An aspartate exposed on a helix is the landmark of this site, offering hydrogen bonds right beside a patch of leucine, valine and tyrosine. It belongs to subunit F of the V-type ATP synthase from a Thermoprotei archaeon, and the binder is an antibody Fv. All structures and binding effects here come from computation, and only experiments could confirm them.

Target sequence: MTIVAIGSDISIESLKILGARVLLVKDIENKDELAQIYSTILDSRAVIIEEELYKVVSNDLENILSTMSRPPLLIVVPNFKKPETDRLKELHERISLAIGVKLKWSK

Starting antibody: VH: EVQLQESGPGLVQPSQSLSITCTVSGFTHKNYASHWVRQSPGKGLEWLGVIYAQGFTIYNAAFISRLSISKDNSKSQVFFKMNSLQTNDTAIYFCVRKEGNHIDKAYWGQGTLVTVSA VL: DVLMTQTPLSLPVSLGDQASISCRSSQTLLNYKGENILEWYLQKPGQSPKLLIYKASNRASGVPDRFSGSGSGTDFTLKISRVEAADLGVYYCFQLVAFPRTFGGGTKLEIK

Co-folded model of the target and the binder:
């Protein structure tokens, strides 16, 4: 229940099937939405985040995470602009490929 | 040469707000953290909060209800605001800048004394 | 909050003596990479604190090699091999592993 998916497209909602809580970001330039992204990441055990959103937050986030005893596992995935069925399949495949690398990073 | 300079009000009456400006010069690194720390005889050194280069803030929970930290990159300034001051908020207030992932460099301002007195 | 306990509170010395200052934390200061995210500061009278040691054992730029830091996890020590007049003041440990960041209560290094 501490897994969170953060994305800008409605297709990220499909990750609720995996038990993830979803944060849908409407305006990456909005200060309140940015603050919510940071706080959500810092309060979670594992986070799946769209690459374009990650680029915006990564500098401050890396500065914070580098000091932590137990930082969240962070899995960066590309956003999807494909039909719904293709998006779900592609997202599941990318998460599967990323888990090993991100689990070792988190160690 | 990196220099930080705090500018504050000196004397504040109880229940009023405190505003302090930290002006940073000579700092060219794009990644950083700007911390606020105060020092008082009763409580020693207390960390109050931090603002990072992209604007994310983290506050000490003991102060979060009355504390706001912000910045203006175009003026190279960091702002500290604390509401509802009481006499036990009397302290020297410092701004502190640390370079991003290079934790071996910390730059402190000279501190500004804030006295809260009726 | 992580409690940082320094001992002694006051450490009287003669110039040239070796000095040893202890800092104990209520939880581990190791980050996920196995680094101790602990700093030591010296505050001389009328001045702002100045960084001496970062990551428990690394001297900051310009800090003499008579200063050394050691320890890991929850127990840390700062040693000064030969105390000089410029070393007098209050020493603080500071953790950056957890929020809020917290300081120790300080150790005053002073002349007997």
């Amino acid at each position: 229940m501490t897994i969170v998916a953060i994305g800008s497209d409605i297709s990220i909602e499909s990750l609720k099937i995996l038990g993830a809580r979803v944060l849908l970001v409407k305006d990456i330039e909005n200060k309140d939405e940015l603050a919510q992204i940071y706080s959500t990441i810092l309060d979670s055990r594992a986070v799946i985040i769209e690459e374009e959103l990650y680029k915006v937050v990564s500098n401050d986030l890396e500065n914070i995470l580098s000091t932590m005893s137990r930082p969240p596992l962070l899995i960066v995935v590309p956003n999807f602009k494909k039909p719904e069925t293709d998006r779900l399949k592609e997202l599941h495949e990318r998460i599967s490929l990323a888990i090993g690398v991100k689990l070792k990073w988190s160690k | 040469e990196v220099q930080l300079q705090e500018s504050g009000p000196g004397l504040v009456q109880p229940s009023q707000s405190l505003s302090i400006t930290c002006t940073v010069s000579g700092f060219t690194h794009k990644n950083y953290a700007s911390h606020w720390v105060r020092q008082s005889p009763g409580k020693g050194l207390e960390w109050l909060g931090v603002i990072y280069a992209q604007g994310f803030t983290i506050y000490n929970a003991a102060f979060i209800s009355r504390l706001s930290i912000s910045k203006d990159n175009s003026k190279s300034q960091v702002f500290f605001k604390m509401n509802s001051l009481q006499t036990n908020d009397t302290a020297i207030y410092f701004c502190v800048r640390k370079e991003g992932n290079h934790i071996d460099k910390a730059y402190w301002g000279q501190g500004t004394l804030v006295t809260v007195s009726a | 909050d992580v409690l940082m306990t320094q001992t002694p509170l006051s450490l009287p010395v003669s110039l040239g003596d070796q000095a040893s200052i202890s800092c104990r934390s209520s939880q581990t200061l190791l980050n996920y990479k196995g680094e101790n995210i602990l700093e030591w500061y010296l505050q001389k009278p009328g001045q702002s604190p100045k960084l001496l040691i970062y990551k428990a054992s690394n001297r900051a730029s310009g800090v003499p090699d008579r200063f050394s830091g050691s320890g890991s996890g929850t127990d840390f020590t700062l040693k000064i091999s030969r105390v000089e007049a410029a070393d007098l003041g209050v020493y603080y440990c500071f953790q950056l592993v957890a929020f809020p960041r917290t300081f120790g209560g300080g150790t005053k290094l002073e002349i007997k």

Numbering runs sequentially along each chain. Antibody residues are marked heavy or light, and the rest are the target's.

At the start, heavy CDR-H2 surrounds that aspartate, D60, and reaches Y38 and L42 on a neighboring helix. The light chain holds S66 and T67 at the end of the D60 helix, along with the loop from M68 to P71. Each trial modifies the parent, meaning the best design so far.

Trial 1 pairs light K33→R in CDR-L1 with light V97→T in CDR-L3, and predicted binding is essentially unchanged. Neither side chain at light 33 makes a steady contact. The threonine rests against S69, which the valine only grazed, and light R101 gains a hydrogen bond to T67. These contacts bring no clear advantage, so the parent stays.

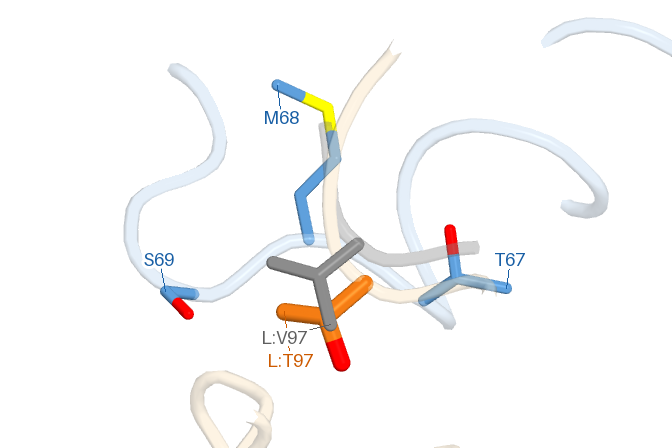
Light V97→T beside target T67, M68 and S69, with the old side chain in gray, the new one in orange and the target in blue. These views use one predicted model apiece and draw its polar contacts as dashes; the text counts only contacts that most of the models share.

Trial 2 makes light Y32→Q in CDR-L1 and light R101→G in CDR-L3. The predicted effect is strongly negative. In the parent, light Y32 lies against S66 and P71 and forms a backbone hydrogen bond with M68, while light R101 only brushes T67. The variant has no reliable placement on the target. Losing an aromatic ring against proline may contribute, though the glycine could also loosen its loop.

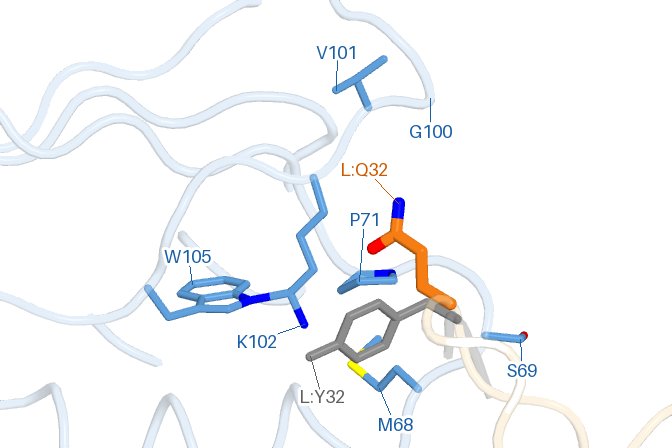
Light Y32→Q with target M68, S69, P71 and W105.

Trial 3 combines heavy G55→I and I58→L in CDR-H2, heavy G100→D in CDR-H3 and light L30→V in CDR-L1, and is predicted to impair binding sharply. Two backbone hydrogen bonds disappear, from heavy 55 to D60 and from light 30 to S69. The other two positions have little contact before or after. A branched residue may distort a turn that glycine accommodates easily, but nothing isolates that effect.

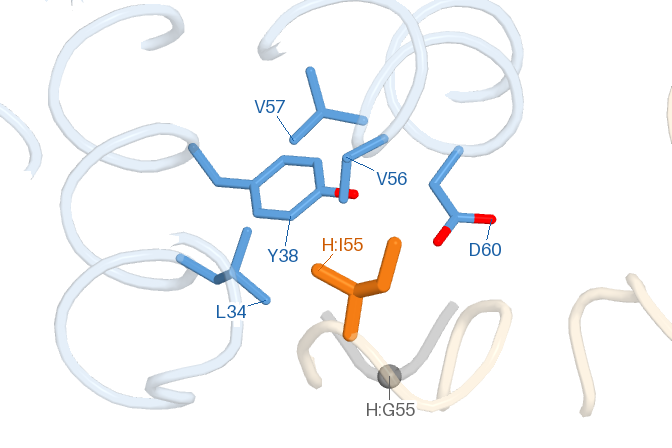
Heavy G55→I near target L34, Y38, V56 and D60.

Trial 4 brings heavy Y32→T in CDR-H1, heavy Q54→L and F56→Y in CDR-H2, and light L96→F in CDR-L3. The predicted effect is positive. Heavy L54 gives up the glutamine's hydrogen bonds to Y38 and the target backbone, instead packing against V56 while keeping its own backbone bond to D60. Heavy Y56 adds A35 to its contacts with Y38, L42 and I64. Light F96 keeps a backbone bond to T67 and now also presses against it, while heavy 32 stays peripheral.

Added nonpolar packing plausibly outweighs the losses, which include the heavy G55 bond to D60 and the light F99 contact with I64. All four substitutions enter the new parent.

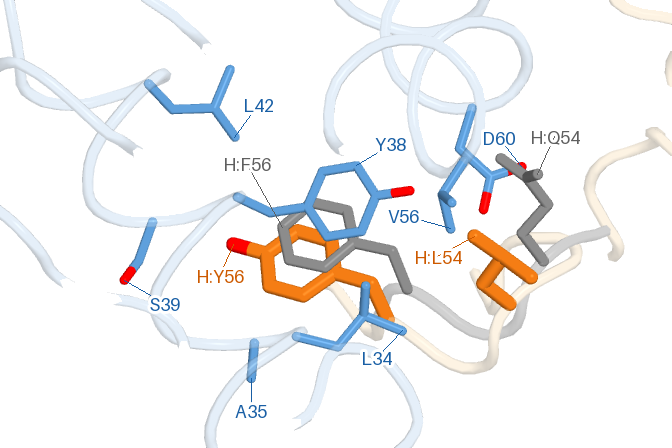
Heavy Q54→L and F56→Y among target A35, Y38, L42, V56 and D60.

Trial 5 tests heavy T32→R in CDR-H1, heavy A53→Q in CDR-H2, and light L30→I and I37→V in CDR-L1. The set is predicted to impair binding. The arginine only skims D60 and N63, forming no salt bridge. Heavy 53 keeps its backbone bond to D60, and light 37 still meets T67. The clearest loss is the light 30 backbone bond to S69, as with valine earlier, so branching near the backbone may suit this position poorly.

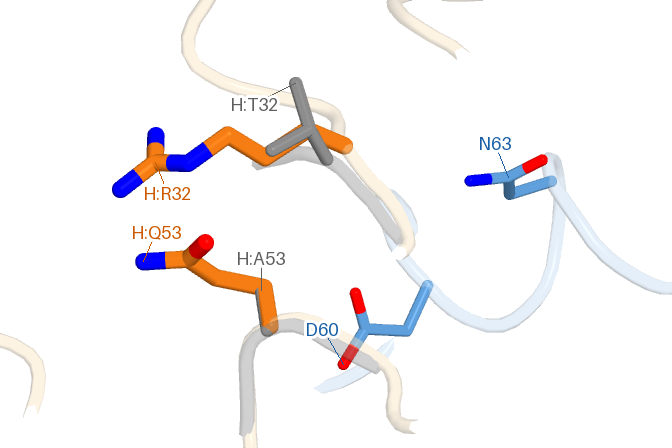
Heavy A53→Q and T32→R beside target D60 and N63.

In trial 6, heavy L54→F comes with light N31→T in CDR-L1, and the predicted effect is heavily negative. The parent's light N31 bonds to the S66 backbone and lies against T67, but the variant yields no trustworthy pose. Threonine may be too short to make that bond, or phenylalanine too bulky beside target V56.

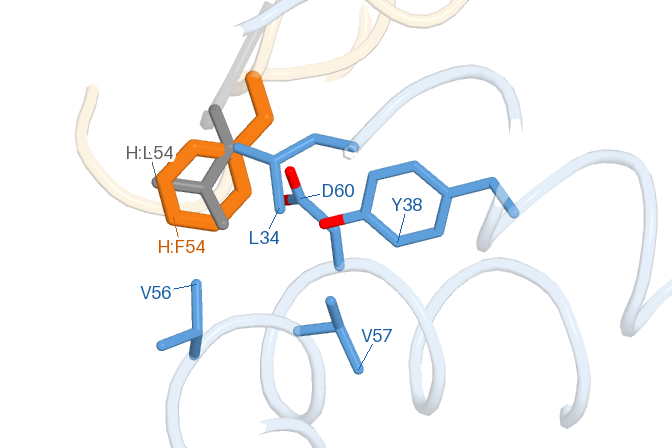
Heavy L54→F facing target L34, Y38, V56 and D60.

Trial 7 introduces heavy L54→I with light N31→Q and Y32→N, which together are predicted to impair binding severely. In this model of the parent, light Y32 reaches W105 and S106 as well as S66 and P71. The variant cannot be placed with confidence. Its first two changes preserve chemistry but alter shape or reach, and the third removes a ring, so any could contribute.

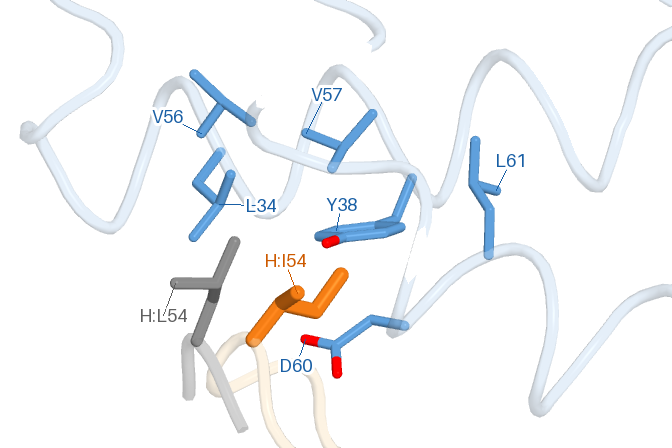
Heavy L54→I, overlaid on the parent's pose, near target L34, V56, V57 and D60.

Trial 8 makes heavy A33→L and S34→D in CDR-H1 and revisits light K33→R. This combination is predicted to improve binding. Heavy L33 packs against N63, which alanine scarcely reached, and the other two positions remain without steady contacts. The longer side chain filling a gap is the most visible explanation, though it is not tested alone. All three are carried forward.

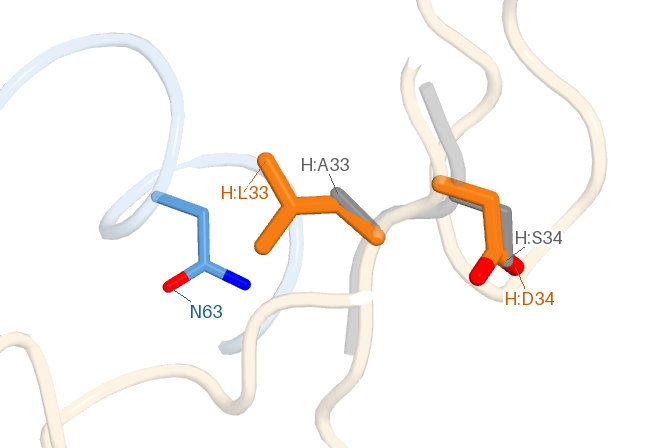
Heavy A33→L and S34→D with target N63.

For trial 9, heavy N31→L in CDR-H1 joins heavy I58→Y, with a strongly negative predicted effect. In the parent, heavy N31 rests on N59 and hydrogen bonds to N63, while heavy I58 just grazes L42. No dependable pose emerges for the variant. Leucine cannot reproduce an amide's hydrogen bond, and the larger tyrosine may crowd the edge of the interface.

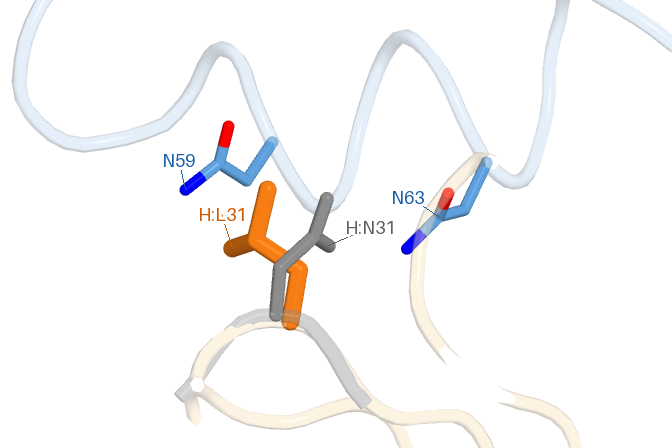
Heavy N31→L, overlaid on the parent's pose, beside target N59 and N63.

Trial 10 changes two CDR-H2 neighbors, heavy Y52→G and A53→P, and is predicted to impair binding greatly. The parent's heavy Y52 spans D60, N63 and I64, and heavy A53 bonds to D60 through its backbone. Glycine removes the ring, and proline has no backbone NH to donate. Either could explain why the variant's placement is uncertain.

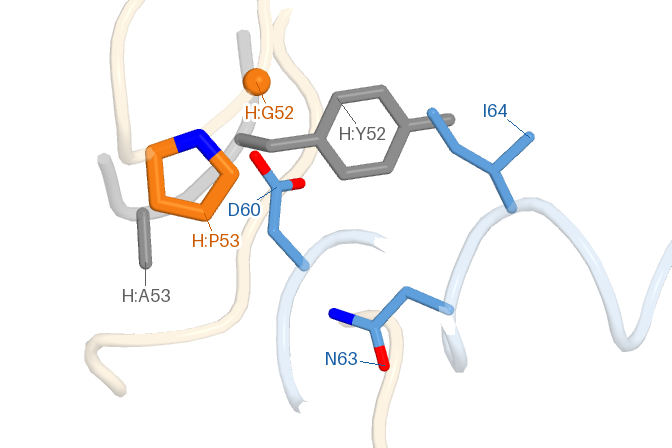
Heavy Y52→G and A53→P against target D60, N63 and I64.

Trial 11 pairs heavy T57→P in CDR-H2 with heavy K105→Q in CDR-H3. Here the predicted effect is positive. Neither position touches the target steadily, before or after, and heavy Y56 even loses its contact with I64. The contacts do not explain the gain, although proline might stiffen the loop usefully. Both substitutions join the parent.

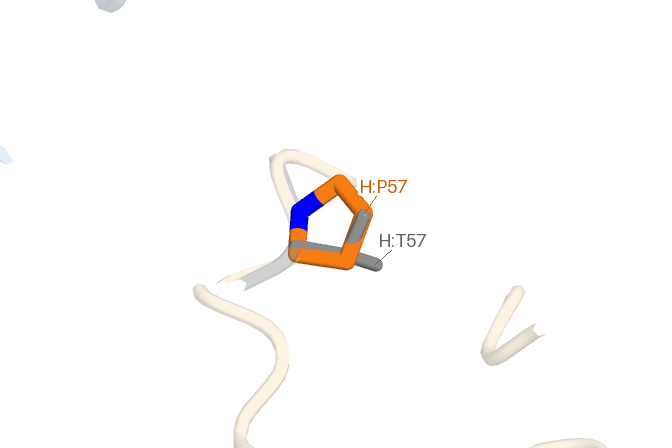
Heavy T57→P, with no target residue near enough to draw.

Trial 12 combines heavy L33→I and Y56→E with light N31→P and Y32→E, and the predicted effect is sharply negative. All four original residues touch the target: heavy L33 at N63, heavy Y56 at A35 and Y38, and the light pair along S66 to P71. The variant has no convincing pose. Replacing two packing rings with charges probably hurts, but the causes cannot be separated.

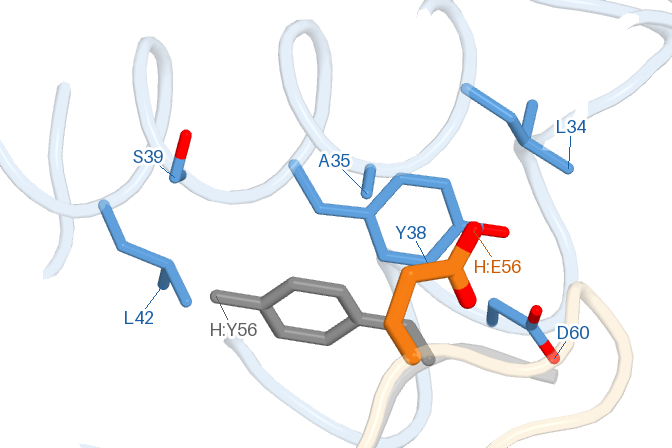
Heavy Y56→E, overlaid on the parent's pose, near target A35, Y38, L42 and D60.

Trial 13 makes heavy L33→Q, Y56→T and I58→V, a trio predicted to impair binding substantially. Heavy Q33 loses N63, and heavy V58 stays marginal. Heavy T56 leaves A35 but touches Y38, D60 and I64 and hydrogen bonds to D60. Backbone bonds also appear from heavy G55 to D60 and light L30 to S69. However, heavy L54 lets go of L34 and V56, and heavy N31 of N59. The new hydrogen bonds seem unable to make up for the lost packing.

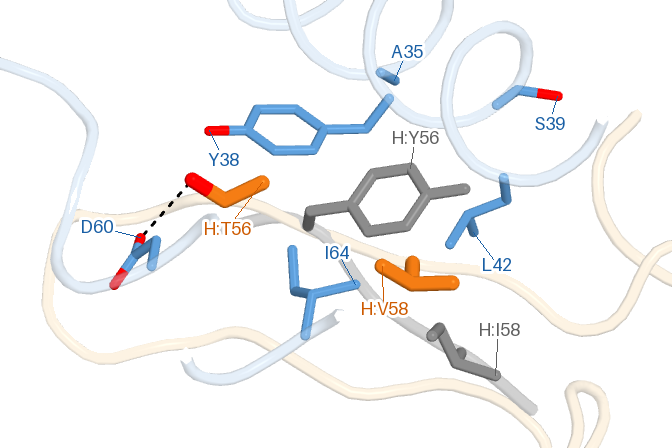
Heavy Y56→T and I58→V with target A35, Y38, L42, D60 and I64.

In trial 14, heavy L54→Q accompanies light Y32→G, V97→T and R101→D. The predicted effect is strongly negative. In the parent, heavy L54 now nestles against L34, V56 and V57, light Y32 covers S66 and P71, and light V97 touches M68. The variant cannot be positioned reliably. The starting design bound in the model with heavy Q54, and light T97 was tolerated in trial 1, so the lost ring or the charge reversal near T67 may matter more.

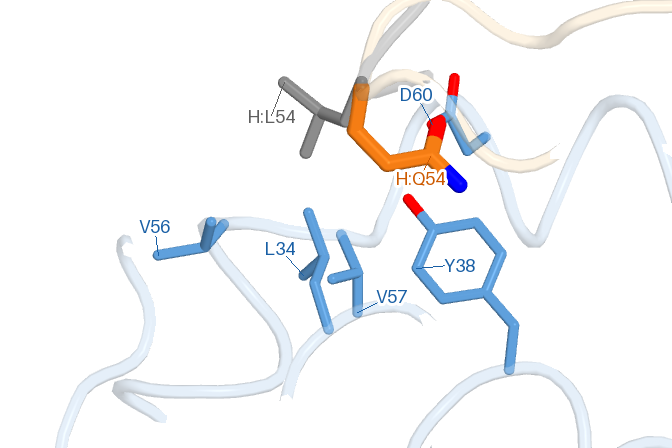
Heavy L54→Q, overlaid on the parent's pose, facing target L34, V56, V57 and D60.

Trial 15 tries heavy L33→S, Y52→Q and Y56→D, and these are predicted to impair binding severely. Smaller polar residues replace three side chains that packed against both helices, and no credible pose remains. Besides the lost surface, the new aspartate may be repelled by nearby D60.

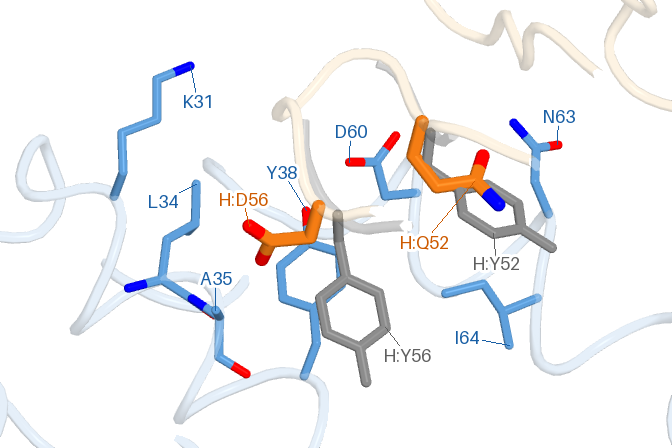
Heavy Y56→D and Y52→Q, overlaid on the parent's pose, with target A35, Y38, D60, N63 and I64.

Trial 16 couples heavy L54→M with light Y32→G, for a negative predicted effect. Methionine retains the leucine's contacts with L34, V56 and V57 and its backbone bond, and adds packing against D60. Glycine keeps the backbone bond to M68 but loses S66 and P71. The missing ring is therefore the likelier cost, although the pose survives without it.

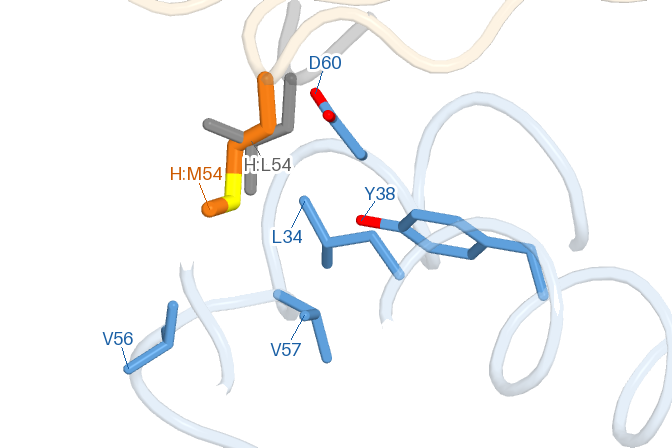
Heavy L54→M among target L34, V56, V57 and D60.

The best design overall comes from trial 11. It carries heavy Y32→T, A33→L, S34→D, Q54→L, F56→Y, T57→P and K105→Q, with light K33→R and L96→F. Its modelled interface is confident, and it is predicted to bind far better than the start.

Final antibody: VH: EVQLQESGPGLVQPSQSLSITCTVSGFTHKNTLDHWVRQSPGKGLEWLGVIYALGYPIYNAAFISRLSISKDNSKSQVFFKMNSLQTNDTAIYFCVRKEGNHIDQAYWGQGTLVTVSA VL: DVLMTQTPLSLPVSLGDQASISCRSSQTLLNYRGENILEWYLQKPGQSPKLLIYKASNRASGVPDRFSGSGSGTDFTLKISRVEAADLGVYYCFQFVAFPRTFGGGTKLEIK

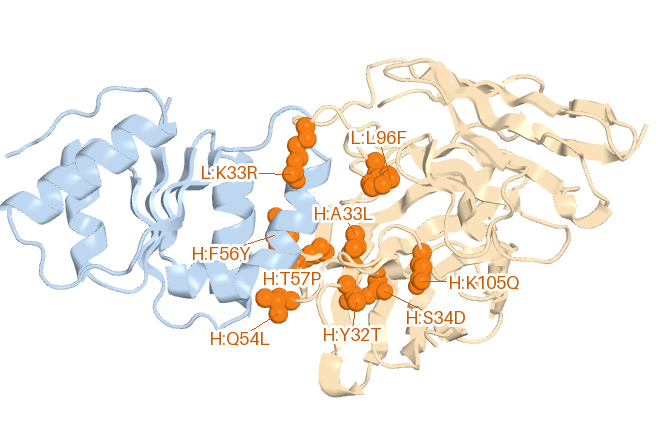
The final complex, with the target in pale blue, the antibody in pale orange and the substituted side chains as orange spheres.

For this target, the predictions favor shape-matched packing around a few hydrogen bonds. On the heavy chain, that means backbone bonds from positions 53 and 54 to D60, leucine at 54 against L34, V56 and V57, and aromatic rings at 52 and 56 to cover the two helices. Target N63 suits a hydrogen-bonding asparagine at heavy 31 and a leucine at heavy 33.

On the light chain, they favor asparagine at 31 for the S66 backbone, tyrosine at 32 against S66 and P71, isoleucine at 37 and phenylalanine at 96 around T67, and valine at 97 beside M68. They disfavor small or acidic replacements for the contacting tyrosines, changes to either asparagine at position 31, and trading packing for extra hydrogen bonds. Because every substitution was tested alongside others, these preferences are firmer as a pattern than for any single residue.